# Substitutions in a minibinder against mycothiol acetyltransferase

The target was mycothiol acetyltransferase from Ferrimicrobium.

Target sequence: MKIRLTPMAEEHLEDVLRIEQKISGIPWSRRLFEDELGRREDRRYRVAVAEENDQLVGYLGMLYIVDEAHIATVGVDPDQWGRGVATRLVLDALEAAHMERIKDCTLEVRSHNERAKRLYQRFGFAPVALRRGYYHDNGEDAIIMWLYDLDAPTELARRREIADELDQGGSARV

Starting binder sequence: MSNLERVLSDPELFDFALDIYRQHKGLTLKEIGDRIFDAWNALNGDDPITRNQAYAAAGFVEFWDRKQ

Here is the predicted structure of the unmutated complex.
């Protein structure tokens, strides 16, 4: 699938919220997205748009906190799963963090979300902690995952290989 | 241990920082972080945090609370 990555803007929020309702047990509110879009210096919110029909198919939000990055949300329309959308969004985020001289990135993932864990492990994230009962909708634990030294040559090479696979196949299997 | 890792892996620090943030929402995140730093280390001298860890805690709990 050919996708275009572009900054998230107010005009995208109806579609973003529609995807949120499909995929999240605790969907973000419109107001939370609006507040985040107003925080330009320490936030990076992006959308993925399918080039064939200009349909919004995914999004990612990232925070810069002190000297570290935190991937706060990643959403992909379930109808578009398995087409490399999440892979392209995460790649875009980590390359942006690298350009900002950020060395470390973290996120939380539901302990039972095997698809998300495999995606992040492919990028070099590793589990470092468990937060029991973190998700208030069902009491699910969170796994805290970290990517250290994202500017190291091995990590740069890892992301280059992922980018090459996306270009050759048009989608990634993760 | 990285700055965010300290708050994300420690429920006691997380809850402590969240309580201070909620009591001081009119202050800047730096001011809230300074309060977290001072109060935590005064009470937890055997397990102190750095100032950057306190700033990271402030920034994260502010985001987390708005998400709720």
């Amino acid at each position: 699938m050919k996708i275009r990555l572009t900054p998230m803007a107010e005009e995208h929020l109806e579609d973003v919220l529609r995807i949120e309702q499909k995929i999240s047990g605790i969907p973000w509110s419109r107001r939370l997205f609006e507040d985040e879009l107003g925080r330009r210096e320490d936030r990076r919110y992006r959308v993925a748009v399918a080039e064939e029909n200009d349909q919004l198919v995914g999004y990612l939000g990232m925070l810069y906190i002190v000297d570290e990055a935190h991937i706060a949300t990643v959403g992909v329309d379930p109808d578009q799963w398995g087409r490399g959308v999440a892979t392209r969004l995460v790649l875009d985020a980590l390359e942006a963090a690298h350009m900002e001289r950020i060395k470390d990135c973290t996120l939380e993932v539901r302990s039972h979300n095997e698809r998300a864990k495999r995606l992040y492990q492919r990028f070099g994230f590793a589990p470092v902690a468990l937060r029991r009962g973190y998700y208030h909708d069902n009491g699910e634990d969170a796994i805290i995952m970290w990517l250290y030294d994202l500017d190291a040559p091995t990590e740069l090479a890892r992301r280059r290989e992922i980018a090459d696979e996306l270009d050759q196949g048009g989608s990634a299997r993760v | 241990m990285s700055n965010l890792e300290r708050v994300l892996s420690d429920p006691e620090l997380f809850d402590f920082a969240l309580d201070i943030y909620r009591q001081h929402k009119g202050l800047t995140l730096k001011e809230i972080g300074d309060r977290i730093f001072d109060a935590w280390n005064a009470l937890n001298g055997d397990d102190p945090i750095t100032r950057n860890q306190a700033y990271a805690a402030a920034g994260f709990v502010e985001f987390w609370d708005r998400k709720q």

All structures and binding outcomes described here were computed, and none was measured.

## Trial 1: Phe14 to Asp

Predicted binding by the Phe14 to Asp variant trailed that of the starting design. Phe14, in the binder's second helix, had packed against target Arg131. Aspartate formed a salt bridge instead, while binder Phe60 lost contact with target Ile65. A nonpolar side chain apparently suited this spot better than a complementary charge.

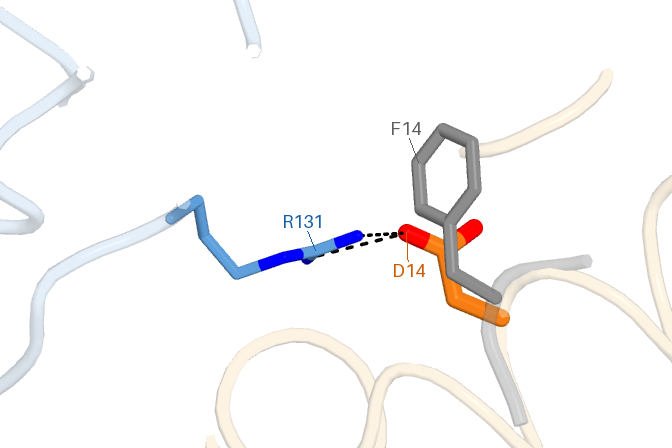
Phe14 to Asp beside target Arg131, with the old side chain gray, the new one orange and target residues blue. These views use one predicted model apiece and draw its polar contacts as dashes; the description keeps to bonds found in a majority of the models.

## Trial 2: Leu4 to Asn and Gln68 to Asn

With Leu4 to Asn and Gln68 to Asn, binding was expected to be poorer. Leu4, in the first helix, had nestled among target Ile65, Glu68, Thr106 and Trp146. Asn4 added a hydrogen bond to Glu68 but stopped packing against it and Thr106. At the binder's tail, Asn68 hydrogen-bonded to target His136. The new polar contacts may not have repaid the lost packing, though neither substitution was tested alone.

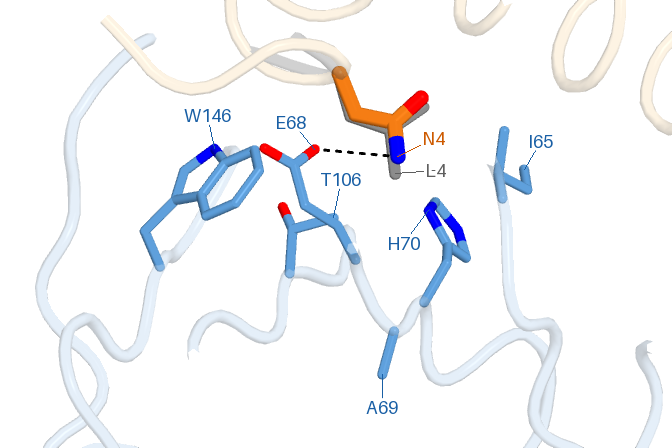
Leu4 to Asn among target Ile65, Glu68, Thr106 and Trp146.

## Trial 3: Ser9 to Thr and Gly59 to Ala

With Ser9 to Thr and Gly59 to Ala, the binder ranked above the starting design in predicted binding. Each substitution added a methyl group and turned a glancing contact into packing: Thr9 in the first helix against target Ala129, and Ala59 in the fourth against target Ile65. Alanine also favors helices more than glycine does. Either change could have been responsible, and both were carried forward in what became the best design so far.

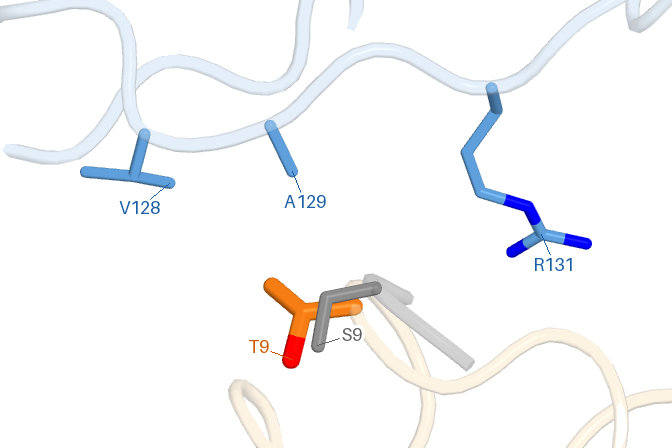
Ser9 to Thr near target Val128, Ala129 and Arg131.

## Trial 4: Leu8 to Ile and Phe63 to Gly

Once Leu8 to Ile and Phe63 to Gly were introduced, the modelled interaction weakened greatly. Phe63, in the fourth helix, had lain against target Trp28, Glu36, Leu63 and Ala72, where glycine made no lasting contact. Ile8 kept most of leucine's contacts but lost target Trp146. Emptying a largely hydrophobic site was the likelier cause, although the pairing left this unproven.

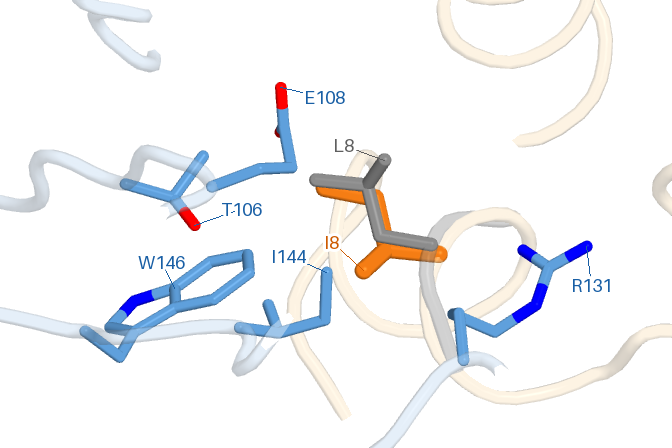
Leu8 to Ile near target Thr106, Arg131, Ile144 and Trp146.

## Trial 5: Thr9 to Leu and Ala59 to Trp

Thr9 to Leu with Ala59 to Trp was a predicted regression from the best design so far. Leu9 reached target Val128 as well as Ala129, but Trp59 only grazed target Asp42 and Ile65, losing the packing that alanine had made. The indole may have been too large to settle there.

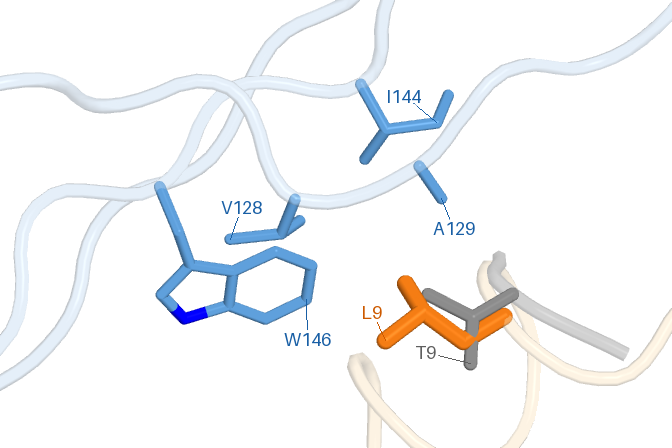
Thr9 to Leu near target Val128 and Ala129.

## Trial 6: Asn52 to Leu

Predicted binding by the Asn52 to Leu variant resembled that of the best design so far. Both side chains, in the fourth helix, rested against target Val66. A more hydrophobic partner for the valine brought no evident benefit, and Asn52 was retained.

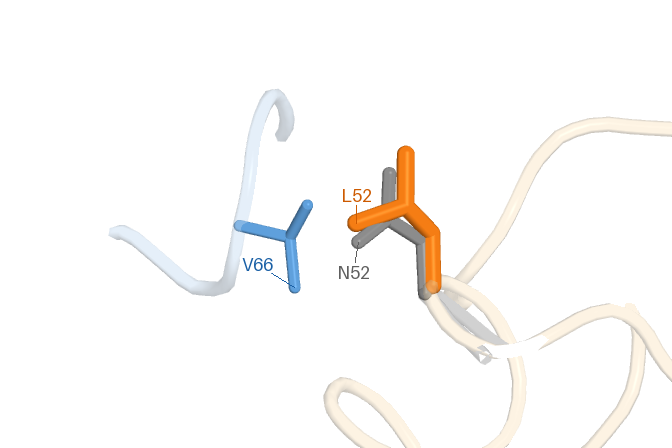
Asn52 to Leu beside target Val66.

## Trial 7: Val7 to Ala

When Val7 was changed to Ala, binding was expected to be comparable. Either residue in this first-helix position only brushed target Arg131, so trimming the side chain probably removed little of value. The substitution was not kept.

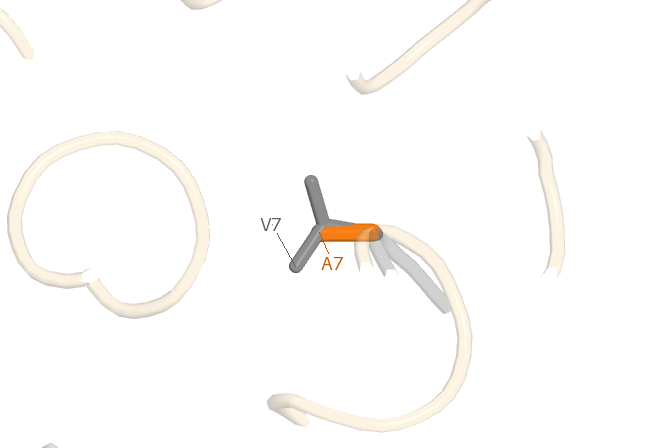
Val7 to Ala, with no target residue close enough to be drawn.

## Trial 8: Phe14 to Tyr

With Phe14 to Tyr, the binder's predicted binding ranked below that of the best design so far. The ring still lay against target Arg131, but binder Pro11 lost its packing on that arginine, and binder Leu8 lost target Thr106. Like aspartate, tyrosine brought a polar group to this position, which may have unsettled nearby packing.

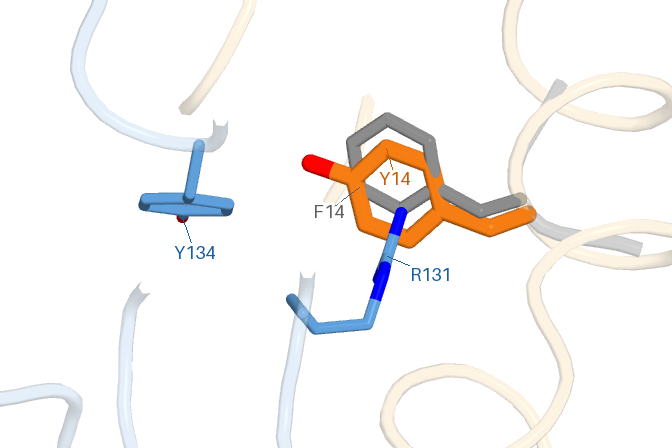
Phe14 to Tyr near target Arg131 and Tyr134.

## Trial 9: Phe37 to Tyr

After Phe37 to Tyr was introduced, the modelled interaction stayed about as strong. Neither ring, in the third helix, made persistent contact with the target, which plausibly explained the indifference to a hydroxyl. Phe37 stayed.

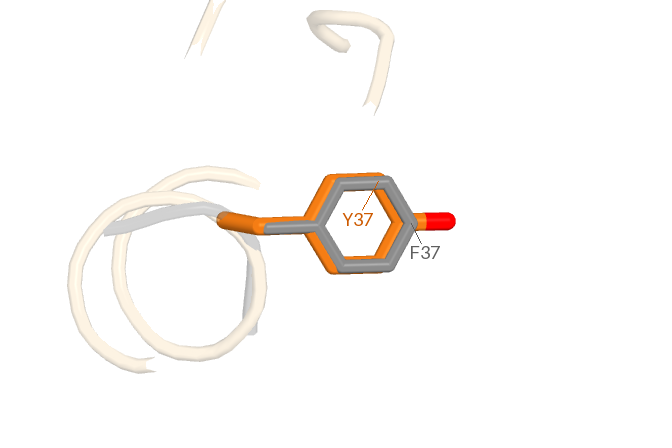
Phe37 to Tyr, with no target residue near enough to be shown.

## Trial 10: Ala56 to Met

Ala56 to Met marked a large predicted regression from the best design so far. Alanine, in the fourth helix, had scarcely reached target Ile65 and Val66, whereas methionine packed against both and against target Glu68. Meanwhile binder Asn3 lost its hydrogen bond to target Asp67, and binder Leu4 and Leu8 lost target Thr106 and Ile144, respectively. The longer side chain seemed to gain local contact by dislodging the first helix.

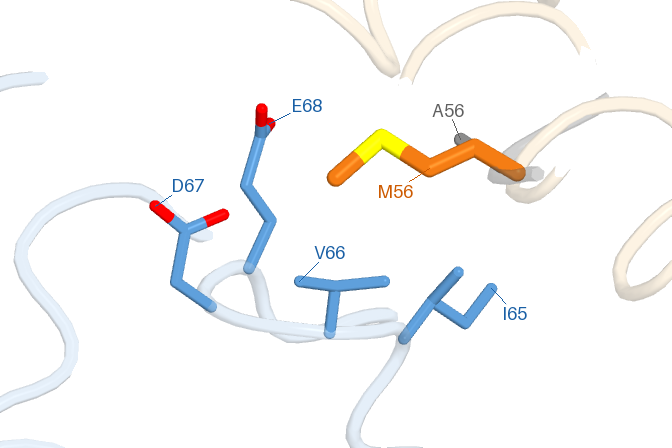
Ala56 to Met against target Ile65, Val66, Asp67 and Glu68.

## Trial 11: Glu62 to Tyr and Arg66 to Phe

Predicted binding by the variant with Glu62 to Tyr and Arg66 to Phe fell far behind that of the best design so far. In the fourth helix, Glu62 had formed a salt bridge with target Arg39, and Arg66 another with target Glu36. Tyr62 hydrogen-bonded to target Asp35 and Arg39, while Phe66 packed against target Arg31, Leu32 and Asp35. Neutral rings were apparently poor replacements on this charged surface, even though Arg66 had sat near the like charges of target Arg39 and Arg43.

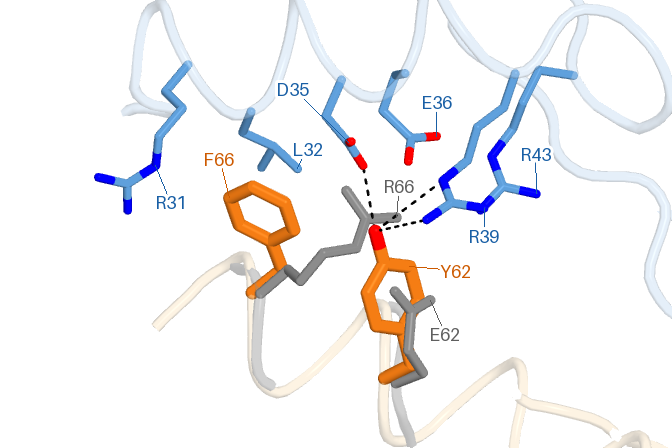
Glu62 to Tyr and Arg66 to Phe near target Leu32, Asp35, Glu36 and Arg39.

## Trial 12: Phe60 to Asn

With Phe60 changed to Asn, binding was likely to be poorer, according to the prediction. The fourth-helix ring had packed against target Ile65 and His70, but asparagine only skimmed His70. Binder Leu8 and Trp64 also lost hydrogen bonds to target Arg131 and Tyr134, respectively. The smaller side chain probably left this site underfilled.

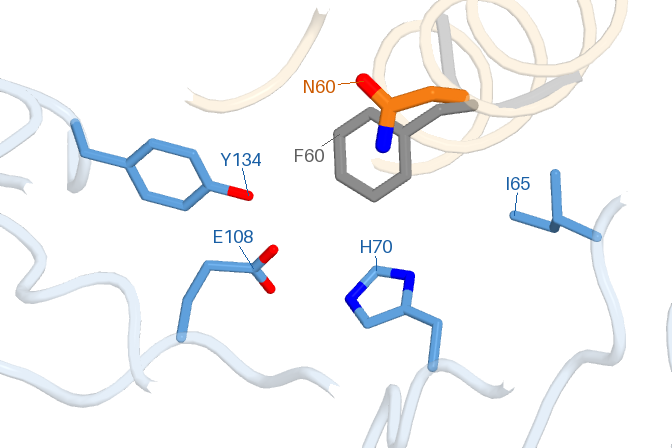
Phe60 to Asn near target Ile65, His70, Glu108 and Tyr134.

## Trial 13: Arg66 to Leu and Gln68 to Ile

With Arg66 to Leu and Gln68 to Ile, the binder ranked far below the best design so far in computed binding. Leu66 could not form the salt bridge to target Glu36 and made only faint contact with target Leu32. Binder position 68 remained marginal to target His136, so the contacts pointed toward the missing arginine.

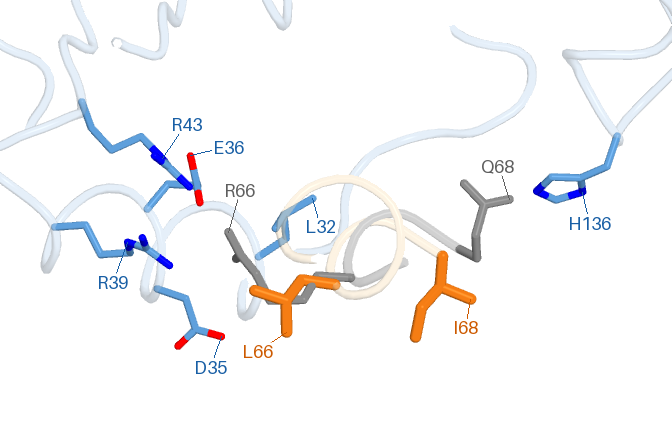
Arg66 to Leu and Gln68 to Ile with target Leu32, Glu36 and His136.

## Trial 14: Glu5 to Asp and Arg66 to Thr

Once Glu5 to Asp and Arg66 to Thr were introduced, the predicted interaction weakened. Glu5, in the first helix, had packed against target Trp146 and Tyr148 and hydrogen-bonded to the tyrosine. The shorter aspartate made only a hydrogen bond to Trp146. Thr66 kept contact with target Leu32 but gave up the salt bridge to Glu36. Either loss could have mattered.

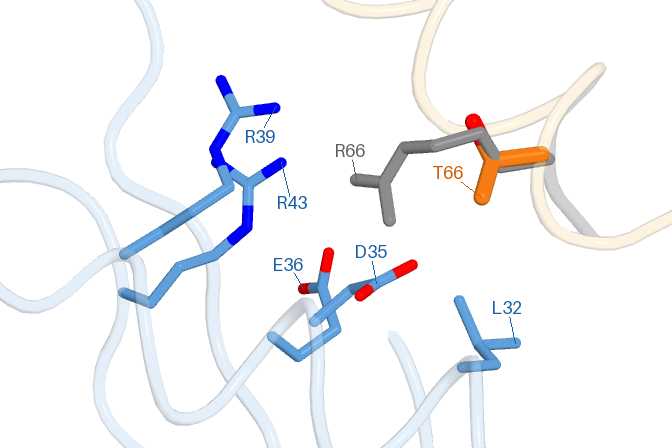
Arg66 to Thr near target Leu32, Glu36 and Arg39.

## Trial 15: Phe60 to Leu and Arg66 to Leu

Phe60 to Leu with Arg66 to Leu was predicted to be a major step down from the best design so far. Leu60 lost target His70 and hardly reached Ile65, while Leu66 again lacked the salt bridge and only grazed target Leu32. Hydrophobicity alone seemed insufficient to replace the ring and the charge.

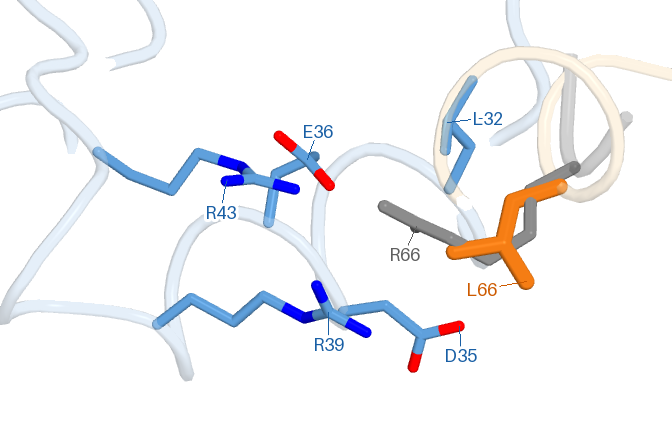
Arg66 to Leu near target Leu32, Glu36 and Arg43.

## Trial 16: Phe60 to Leu

Predicted binding by the Phe60 to Leu variant trailed that of the best design so far. Leucine made only light contact with target Ile65 and His70, suggesting, as asparagine had, that the site needed a broad ring. The decline was smaller than in the preceding trial, implying that Arg66 to Leu had carried its own cost.

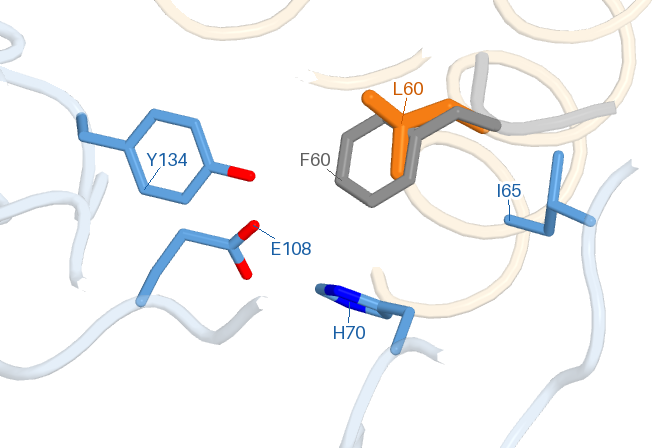
Phe60 to Leu near target Ile65 and His70.

## Trial 17: Ser2 to Arg

With Ser2 changed to Arg, binding was expected to be better. Serine, in the binder's N-terminal loop, had hydrogen-bonded to target Glu68. Arginine instead formed salt bridges with target Asp104 and Asp149 and packed against Asp104, Trp146 and Tyr148. Its long, positively charged side chain appeared well matched to this acidic and aromatic patch, and it was carried forward.

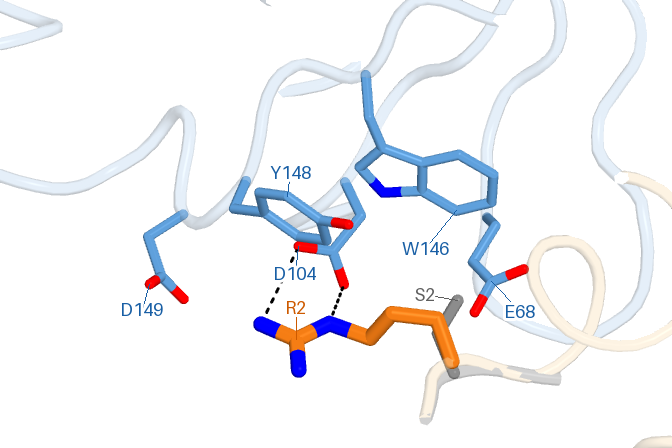
Ser2 to Arg among target Asp104, Trp146, Tyr148 and Asp149.

## The resulting design

The best design overall combined Ser2 to Arg, Ser9 to Thr and Gly59 to Ala. Its predicted binding ranked far above that of the start, and its interface was modelled with confidence.

Final binder sequence: MRNLERVLTDPELFDFALDIYRQHKGLTLKEIGDRIFDAWNALNGDDPITRNQAYAAAAFVEFWDRKQ

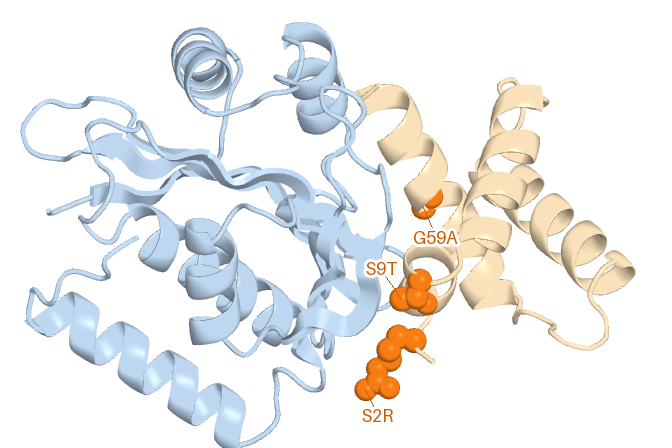
The final complex, with the target pale blue, the binder pale orange and side chains that differ from the start as orange spheres.

## What the target wanted from a binder

Near the binder's N-terminus, the predictions favored arginine at position 2, facing target Asp104 and Asp149. The best design also kept Leu4 and Leu8 on the target's strands around Thr106 and Trp146, and Glu5 against Tyr148, although these were varied only in pairs. Position 14 preferred nonpolar phenylalanine beside target Arg131.

Along the fourth helix, the predictions favored phenylalanine at position 60, against target Ile65 and His70, and arginine at 66, paired with target Glu36. Paired trials also supported Phe63 near target Trp28 and Glu62 opposite target Arg39. Small side chains suited position 56 and, apparently, 59, where alanine helped in combination with Thr9. The substitutions at 7, 37 and 52 made little difference.

The changes to avoid, by these predictions, were adding bulk at 56 or 59, shrinking the rings at 60 or 63, placing polar groups at 14 and neutralizing 66. New contacts were a poor guide when established ones were lost in exchange.